Biochemist: What is the target, and where does the binder sit on it?

Structural biologist: It is a TIGR02001 family outer membrane protein from Gammaproteobacteria. The binder, a nanobody, is modelled against a site made mostly of loops that mix aromatic, aliphatic and acidic side chains. All structures and binding outcomes here are computed predictions, and none is an experimental measurement.

Biochemist: The target sequence is: MAQEAAAPAEETTEAAAQEEAPAAEAAAEEEASSNLSWNLAVTSDYVFRGITQSNFKPALQGGLDYAFGDTGWYVGAWASNIDFNDGDGPDIELDTYVGYSADVAEDWNMDVHLVRYTYLGEQDVYGSIDYNELFVSATYAEMLTFTVAYANDYANLDFSSLYYNLGGTWDVGNDFALNAGVGRTNFSDDNGSYTDWNVGISRQFGPVNAALNYHDTNIEGDRVSDRVVLTLALGG

The starting nanobody, numbered sequentially rather than by an antibody scheme, is: QLQLVESGGGLVQAGGSLRLSCTASGSVFVMGWFRQGPGKEREFVAYIKWKRGNTYYADSVKGRFTISRDNAKNTLYLQMNSLKSEDTAVYYCAAVEKMILFFDVWGKGTRVTVSS

Structure prediction before any mutation:
Amino acid sequence: MAQEAAAPAEETTEAAAQEEAPAAEAAAEEEASSNLSWNLAVTSDYVFRGITQSNFKPALQGGLDYAFGDTGWYVGAWASNIDFNDGDGPDIELDTYVGYSADVAEDWNMDVHLVRYTYLGEQDVYGSIDYNELFVSATYAEMLTFTVAYANDYANLDFSSLYYNLGGTWDVGNDFALNAGVGRTNFSDDNGSYTDWNVGISRQFGPVNAALNYHDTNIEGDRVSDRVVLTLALGG
Amino acid sequence: QLQLVESGGGLVQAGGSLRLSCTASGSVFVMGWFRQGPGKEREFVAYIKWKRGNTYYADSVKGRFTISRDNAKNTLYLQMNSLKSEDTAVYYCAAVEKMILFFDVWGKGTRVTVSS
Repeated sequence: MAQEAAAPAEETTEAAAQEEAPAAEAAAEEEASSNLSWNLAVTSDYVFRGITQSNFKPALQGGLDYAFGDTGWYVGAWASNIDFNDGDGPDIELDTYVGYSADVAEDWNMDVHLVRYTYLGEQDVYGSIDYNELFVSATYAEMLTFTVAYANDYANLDFSSLYYNLGGTWDVGNDFALNAGVGRTNFSDDNGSYTDWNVGISRQFGPVNAALNYHDTNIEGDRVSDRVVLTLALGG
Repeated sequence: QLQLVESGGGLVQAGGSLRLSCTASGSVFVMGWFRQGPGKEREFVAYIKWKRGNTYYADSVKGRFTISRDNAKNTLYLQMNSLKSEDTAVYYCAAVEKMILFFDVWGKGTRVTVSS
């Protein structure tokens, strides 16, 4: 799920901070375009909390975000192809969200957002698995992000999930960055828990960010095995 | 590791009935049936959410097939009535054990042949 911790459209999203004044109608057209941002990516494997969502196959991903001036409020949507069981079940995940982001102290940003996960496709094999998740994130110095995410009815299965993630990104020069994260998922009603982690390196090549990330979990199974993922991303 | 063992397949005449069973060796979130006919891709048949018991069926089997479970025996059933030659397939039991959204454990399958 690309809409984890801290950032509604990953590092390529720049919500327009400018808001039109009441008397500036003639300038609204330029500032309206700056309130809208977009992202596109192709990845070799869509990994969500350590688990493949595309069955180890490539995914095309993209989204749009709209900022309501300098208010901190935003809305957006993001989508990816998915493959849960060799073509059985939904083909597309569509995430829609509303959130609020604010700098609450020097070097500290807080974000709260609510995501609706919608799963679309000709094969409705799982029935409705659409659900909501509430995210709260704190980011220090644009470097270290702590996220808590709560779903009251995970995948429409009558139990909750609580996810914690600590992630970081570090600029190491020459347009390279290192990144790492660790997350813990707890399911209610004795439905288990597990840990995921990732580490990677990225580099900005002009408008394109290229990233190599290693993902793993502490559970056994084919869809939770460790892997290396290549992602190419653009945004504006 | 969770294991699934199917039984109940066989040869049956068109219009007849057959009941498939699948026993799981451990806890599951969802169980279901898939099938693969000769020269065809695997297709969904039915599933049941284990805790709540909600059921879902492919359009091709609605009204003819009934999925059910026995929680005490940890066993999934598929009652197939009014069978047609088009129902000829290997039927696979599948389960979501660890991760919601994936059928990540599969049985070896049981063959159903519907003769005209």

What happens on changing the binder's isoleucine 100 to tryptophan?

Structural biologist: The replacement is predicted to be neutral. Isoleucine touches target Tyr154, whereas tryptophan meets target Ile51, Ile219, Arg223 and Val224 in a shifted pose. The starting design remains the incumbent, the best so far, on which each variant is built.

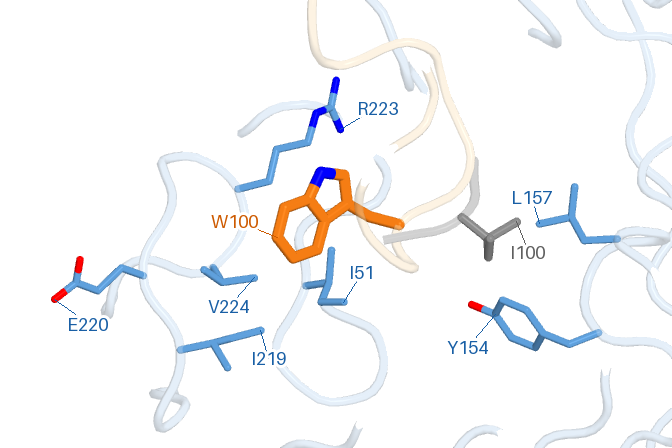
Isoleucine 100 to tryptophan near target Tyr154, Ile219 and Arg223, with the old side chain gray, the new one orange and target residues blue. Here and below, any dashes link polar atoms that lie close in one sampled model; some don't hold up in repeat predictions, and the text doesn't count them.

Biochemist: And lysine 98 to threonine?

Structural biologist: Computed binding holds level. Lysine hydrogen-bonds to the backbone of target Glu220 and threonine finds no lasting partner, so that bond seems dispensable.

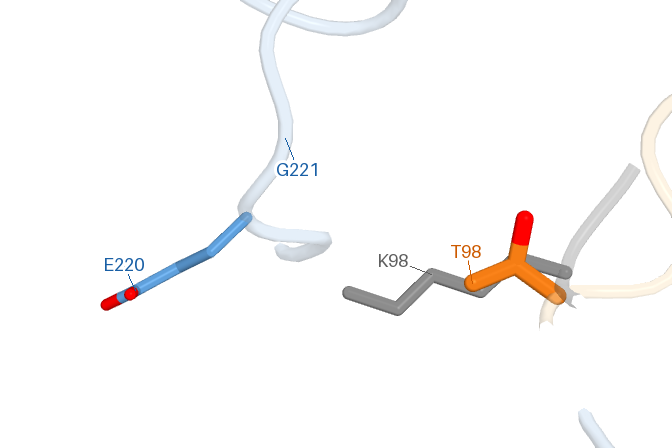
Lysine 98 to threonine, beside target Glu220 and Gly221.

Biochemist: What about phenylalanine 29 to alanine?

Structural biologist: It is predicted to be harmless. The ring rests against target Phe159 and Asn191, while alanine only grazes Leu157 and Asn191. The contacts do not explain why that loss is tolerated.

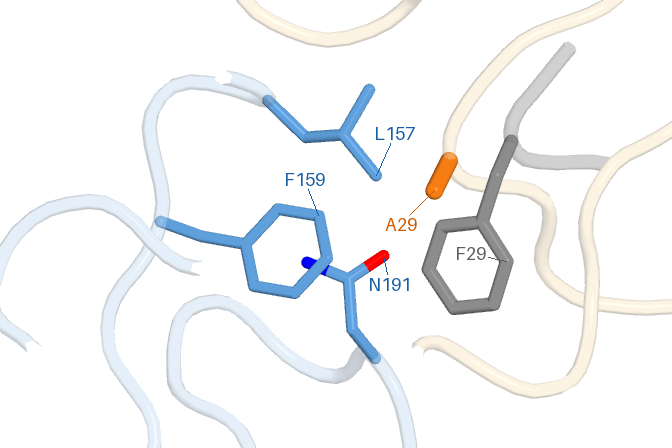
Phenylalanine 29 to alanine, with target Leu157, Phe159 and Asn191.

Biochemist: Tyrosine 56 to tryptophan, together with phenylalanine 102 to isoleucine?

Structural biologist: The pair matches the incumbent in silico. Beforehand, binder Tyr56 has no stable contact and Phe102 lies against target Ile51, Phe84 and Arg223. The variant cannot be placed reliably, so its contacts are unknown.

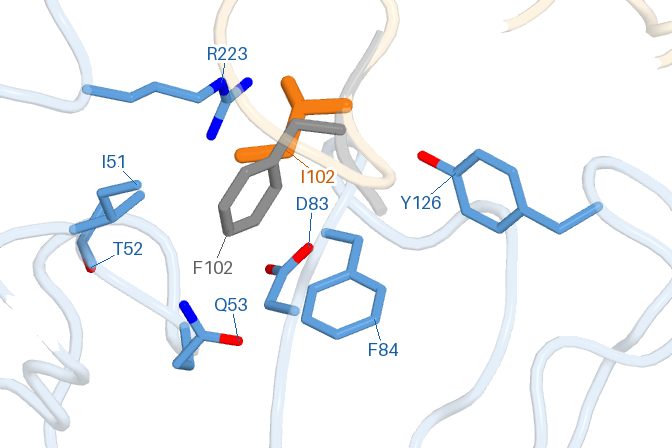
Phenylalanine 102 to isoleucine, with target Ile51, Phe84 and Arg223.

Biochemist: How does lysine 49 to phenylalanine fare?

Structural biologist: The prediction is neutral. Phenylalanine lies against target Asn156 and Leu157 but lacks lysine's hydrogen bond to the Asn156 backbone. New polar contacts from binder Lys51 and Arg52 may compensate.

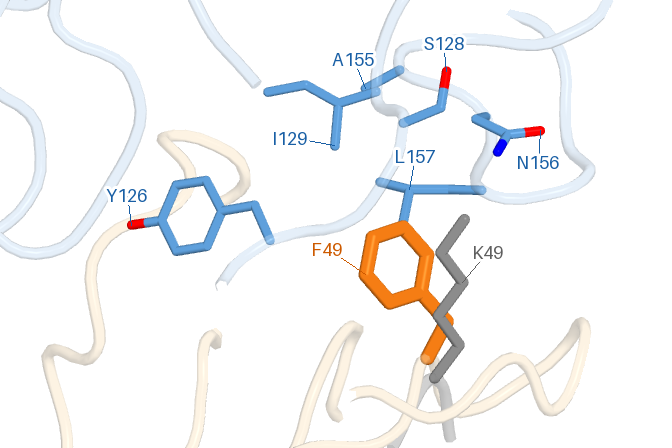
Lysine 49 to phenylalanine, beside target Asn156 and Leu157.

Biochemist: Isoleucine 100 to tyrosine, plus leucine 101 to proline?

Structural biologist: Computed binding is about the same. Originally, isoleucine touches target Tyr154, and leucine touches Phe84 and Ala155. The new pose is too uncertain to interpret.

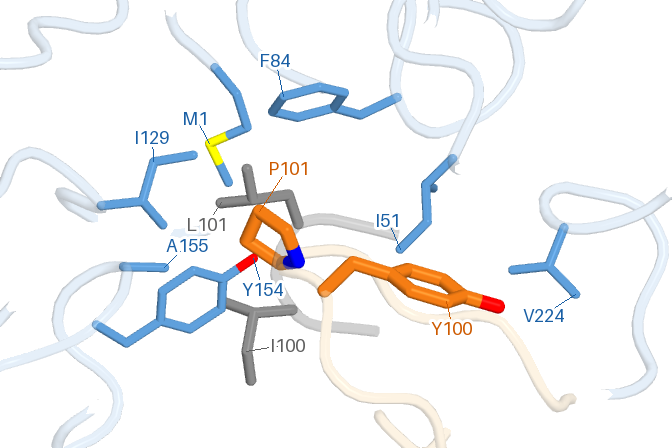
Isoleucine 100 to tyrosine and leucine 101 to proline, with target Phe84, Tyr154 and Ala155.

Biochemist: And phenylalanine 102 to isoleucine alone?

Structural biologist: That is predicted to be neutral too. The pose shifts, and the side chain keeps target Phe84 and Arg223 while exchanging Ile51 for Tyr126, apparently an even trade.

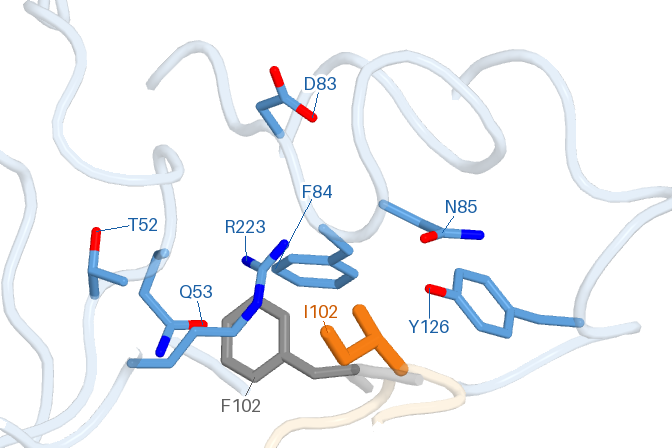
Phenylalanine 102 to isoleucine, with target Phe84, Tyr126 and Arg223.

Biochemist: Isoleucine 100 to leucine, with phenylalanine 102 to tyrosine?

Structural biologist: Computed binding is essentially unchanged. The original residues touch target Tyr154, Ile51, Phe84 and Arg223 between them, but without a dependable pose it is unclear which contacts survive.

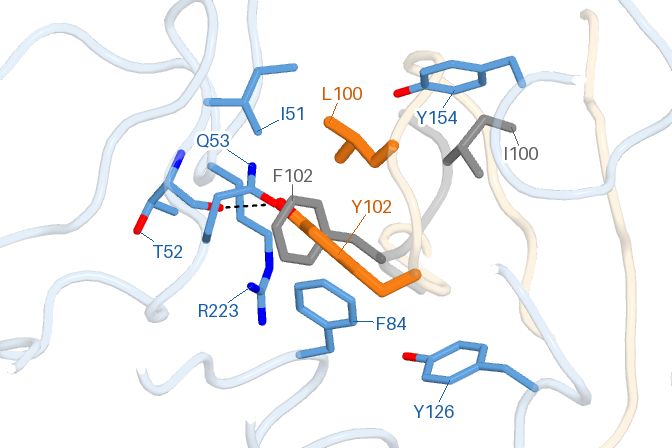
Isoleucine 100 to leucine and phenylalanine 102 to tyrosine, with target Phe84, Tyr154 and Arg223.

Biochemist: What about arginine 52 to serine with phenylalanine 102 to tryptophan?

Structural biologist: Computed binding goes up sharply, and this variant becomes the incumbent. Arginine merely touches target Asp158, while serine also hydrogen-bonds to it. Tryptophan keeps target Phe84 and leaves Ile51 and Arg223 for Asp88, Gly89, Pro90 and Tyr126, although binder Arg42 loses its salt bridge to Asp88. The broader ring may fill the space between these loops better, but neither replacement can be credited separately.

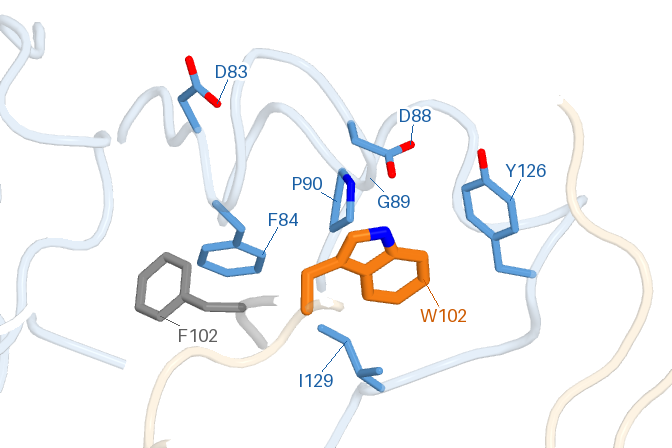
Phenylalanine 102 to tryptophan, with target Phe84, Asp88, Pro90 and Tyr126.

Biochemist: Phenylalanine 29 to histidine, plus serine 52 to histidine?

Structural biologist: The pair underperforms in silico. Binder His29 gains hydrogen bonds to target Asn191 but loses phenylalanine's contact with Leu157 and Phe187. Binder His52 touches target Asp158 without serine's hydrogen bond, and binder Asn54 loses its bond to that aspartate too. Either replacement could be responsible.

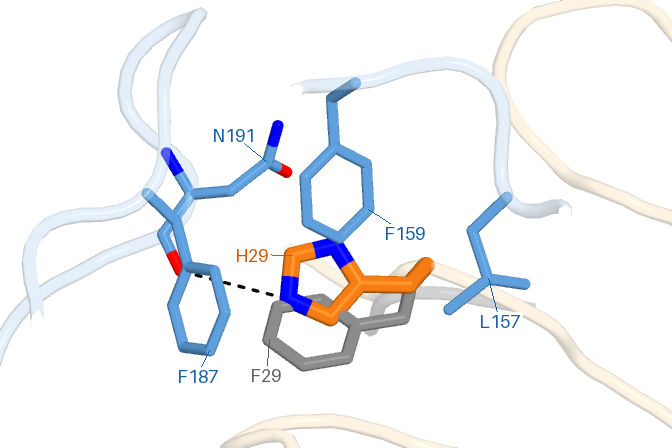
Phenylalanine 29 to histidine, with target Leu157, Phe159, Phe187 and Asn191.

Biochemist: How does leucine 101 to isoleucine fare?

Structural biologist: It is predicted to be harmless. Both isomers nestle against target Phe84, Tyr119, Ile129, Tyr154 and Ala155, so this hydrophobic pocket seems to accept either branching.

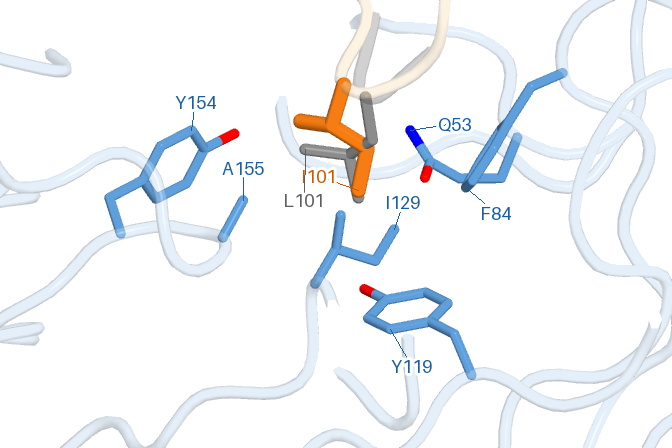
Leucine 101 to isoleucine, among target Phe84, Tyr119, Ile129 and Tyr154.

Biochemist: And methionine 99 to leucine with isoleucine 100 to valine?

Structural biologist: Computed binding stays level. Leucine retains methionine's contacts with target Ile51, Tyr194 and Ile219, though not Phe187, and valine touches target Arg223 as isoleucine does. Similar nonpolar side chains apparently do similar work.

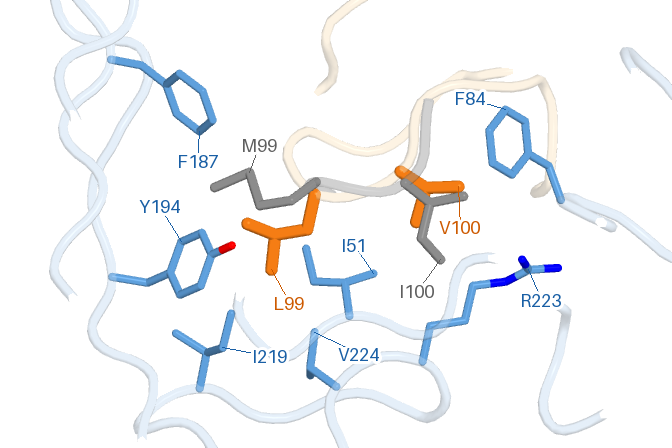
Methionine 99 to leucine and isoleucine 100 to valine, with target Phe187, Tyr194, Ile219 and Arg223.

Biochemist: What about methionine 99 to tyrosine?

Structural biologist: This is predicted to be beneficial and gives the new incumbent. Tyrosine keeps target Phe187, Tyr194 and Ile219, exchanges Ile51 for Gly192, and hydrogen-bonds to the Ser193 backbone. A ring with a polar tip plausibly suits an aromatic patch bordered by accessible backbone.

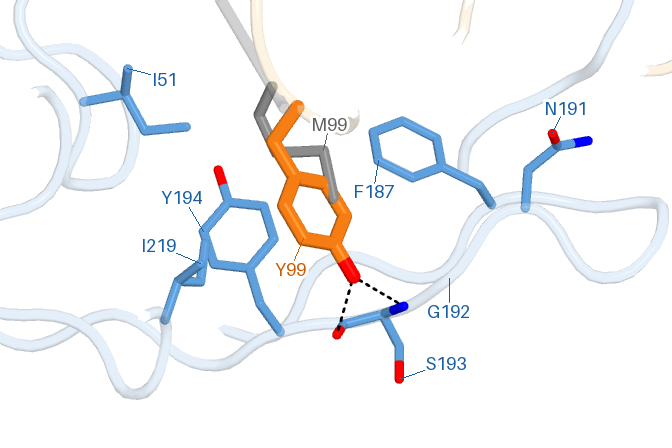
Methionine 99 to tyrosine, with target Phe187, Ser193, Tyr194 and Ile219.

Biochemist: And the binder's lysine 51 to serine?

Structural biologist: It outperforms the incumbent in silico and takes its place. Lysine hydrogen-bonds to the backbone of target Asp189 and leans on Asn191, whereas serine hydrogen-bonds directly to Asn191. A short polar side chain may fit this loop more comfortably.

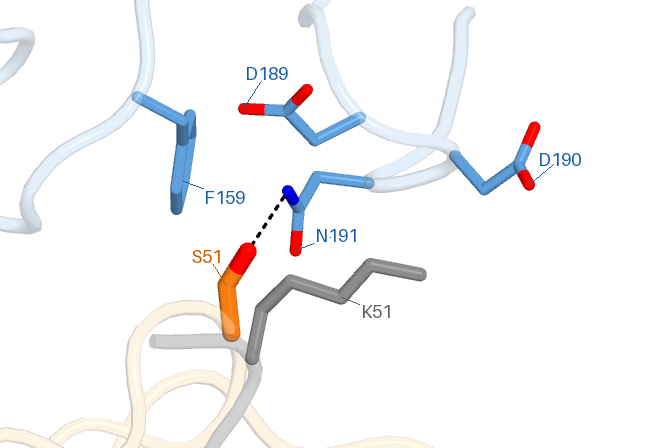
Lysine 51 to serine, beside target Asp189 and Asn191.

Biochemist: Lysine 49 to asparagine?

Structural biologist: Computed binding goes down. Asparagine preserves the contacts with target Asn156 and Leu157, but lysine's salt bridge to Asp158 becomes a hydrogen bond. The lost charge may be the cost. That bridge is absent from the starting design, which could explain why phenylalanine is tolerated there.

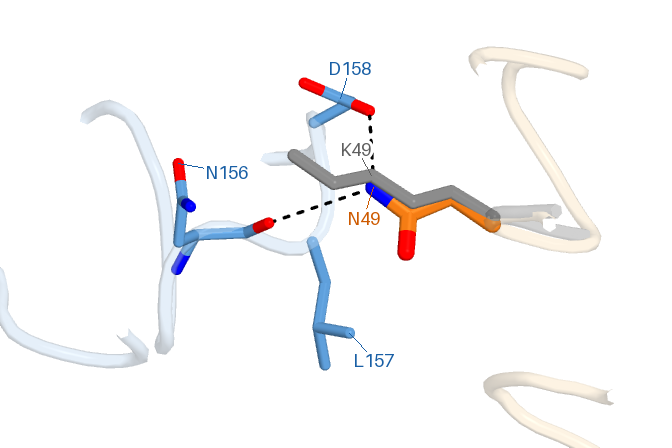
Lysine 49 to asparagine, with target Asn156, Leu157 and Asp158.

Biochemist: How does serine 51 to leucine fare?

Structural biologist: It is predicted to be strongly deleterious. Leucine rests against target Asp189 and cannot make serine's hydrogen bond to Asn191. Nonpolar bulk is probably a poor match for this polar, acidic loop.

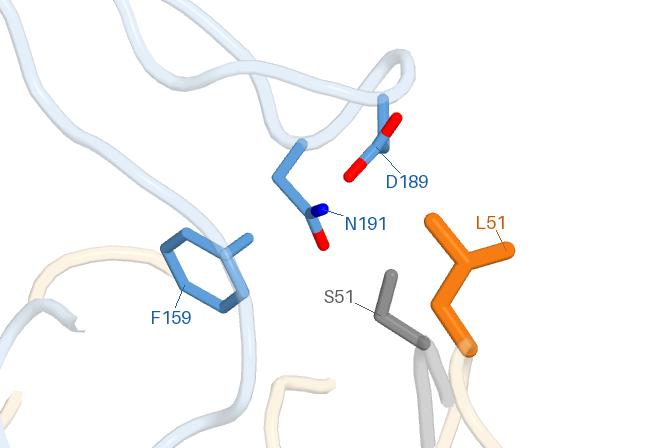
Serine 51 to leucine, with target Phe159, Asp189 and Asn191.

Biochemist: And phenylalanine 29 to histidine alone?

Structural biologist: The replacement is predicted to be harmful. Histidine keeps target Leu157 and Phe159 but loses Phe187, suggesting that the smaller, more polar ring covers this hydrophobic patch less well. In the starting design, where alanine is tolerated, phenylalanine has no Phe187 contact to lose.

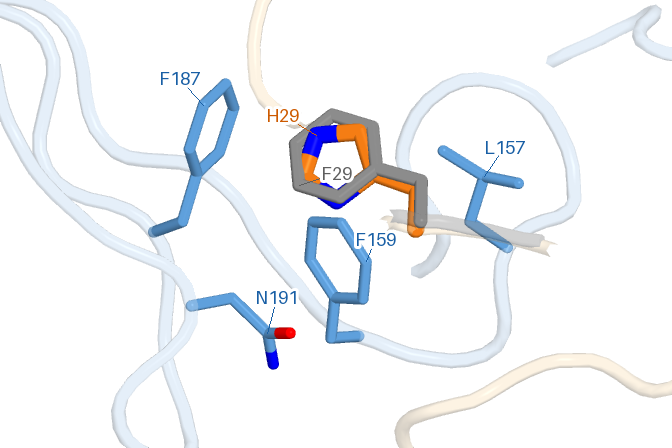
Phenylalanine 29 to histidine, beside target Leu157, Phe159 and Phe187.

Biochemist: Which design comes out best overall?

Structural biologist: The one combining lysine 51 to serine, arginine 52 to serine, methionine 99 to tyrosine and phenylalanine 102 to tryptophan. It far outperforms the start in silico, and its interface is confidently predicted.

Its sequence is: QLQLVESGGGLVQAGGSLRLSCTASGSVFVMGWFRQGPGKEREFVAYIKWSSGNTYYADSVKGRFTISRDNAKNTLYLQMNSLKSEDTAVYYCAAVEKYILWFDVWGKGTRVTVSS

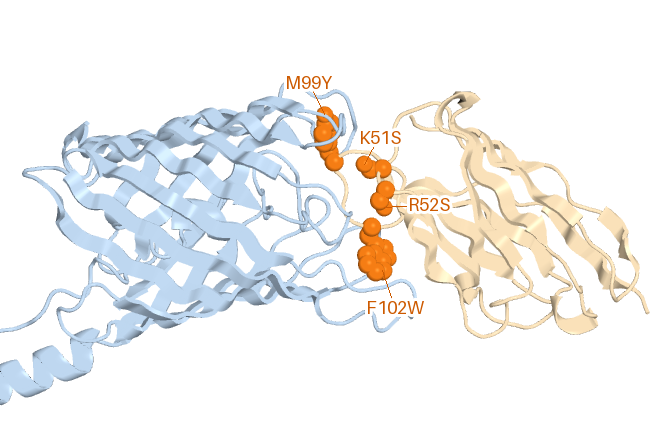
The whole final complex, with the target pale blue, the binder pale orange and side chains that differ from the start as orange spheres.

Biochemist: So what does this target want from a binder?

Structural biologist: The predictions favor aromatic rings on its hydrophobic patches: binder Trp102 by target Phe84, Pro90 and Tyr126, binder Tyr99 by target Phe187 and Tyr194, and binder Phe29 by target Leu157, Phe159 and Phe187. Binder positions 100 and 101 accept similar aliphatic side chains.

On the polar loops, they favor binder Ser51 bonding to target Asn191, and binder Lys49 and Ser52 engaging target Asp158, though the gain from Ser52 and Trp102 is seen only jointly. With that interface in place, they argue against histidine at binder position 29, giving up the positive charge at 49 and, above all, nonpolar bulk such as leucine at 51.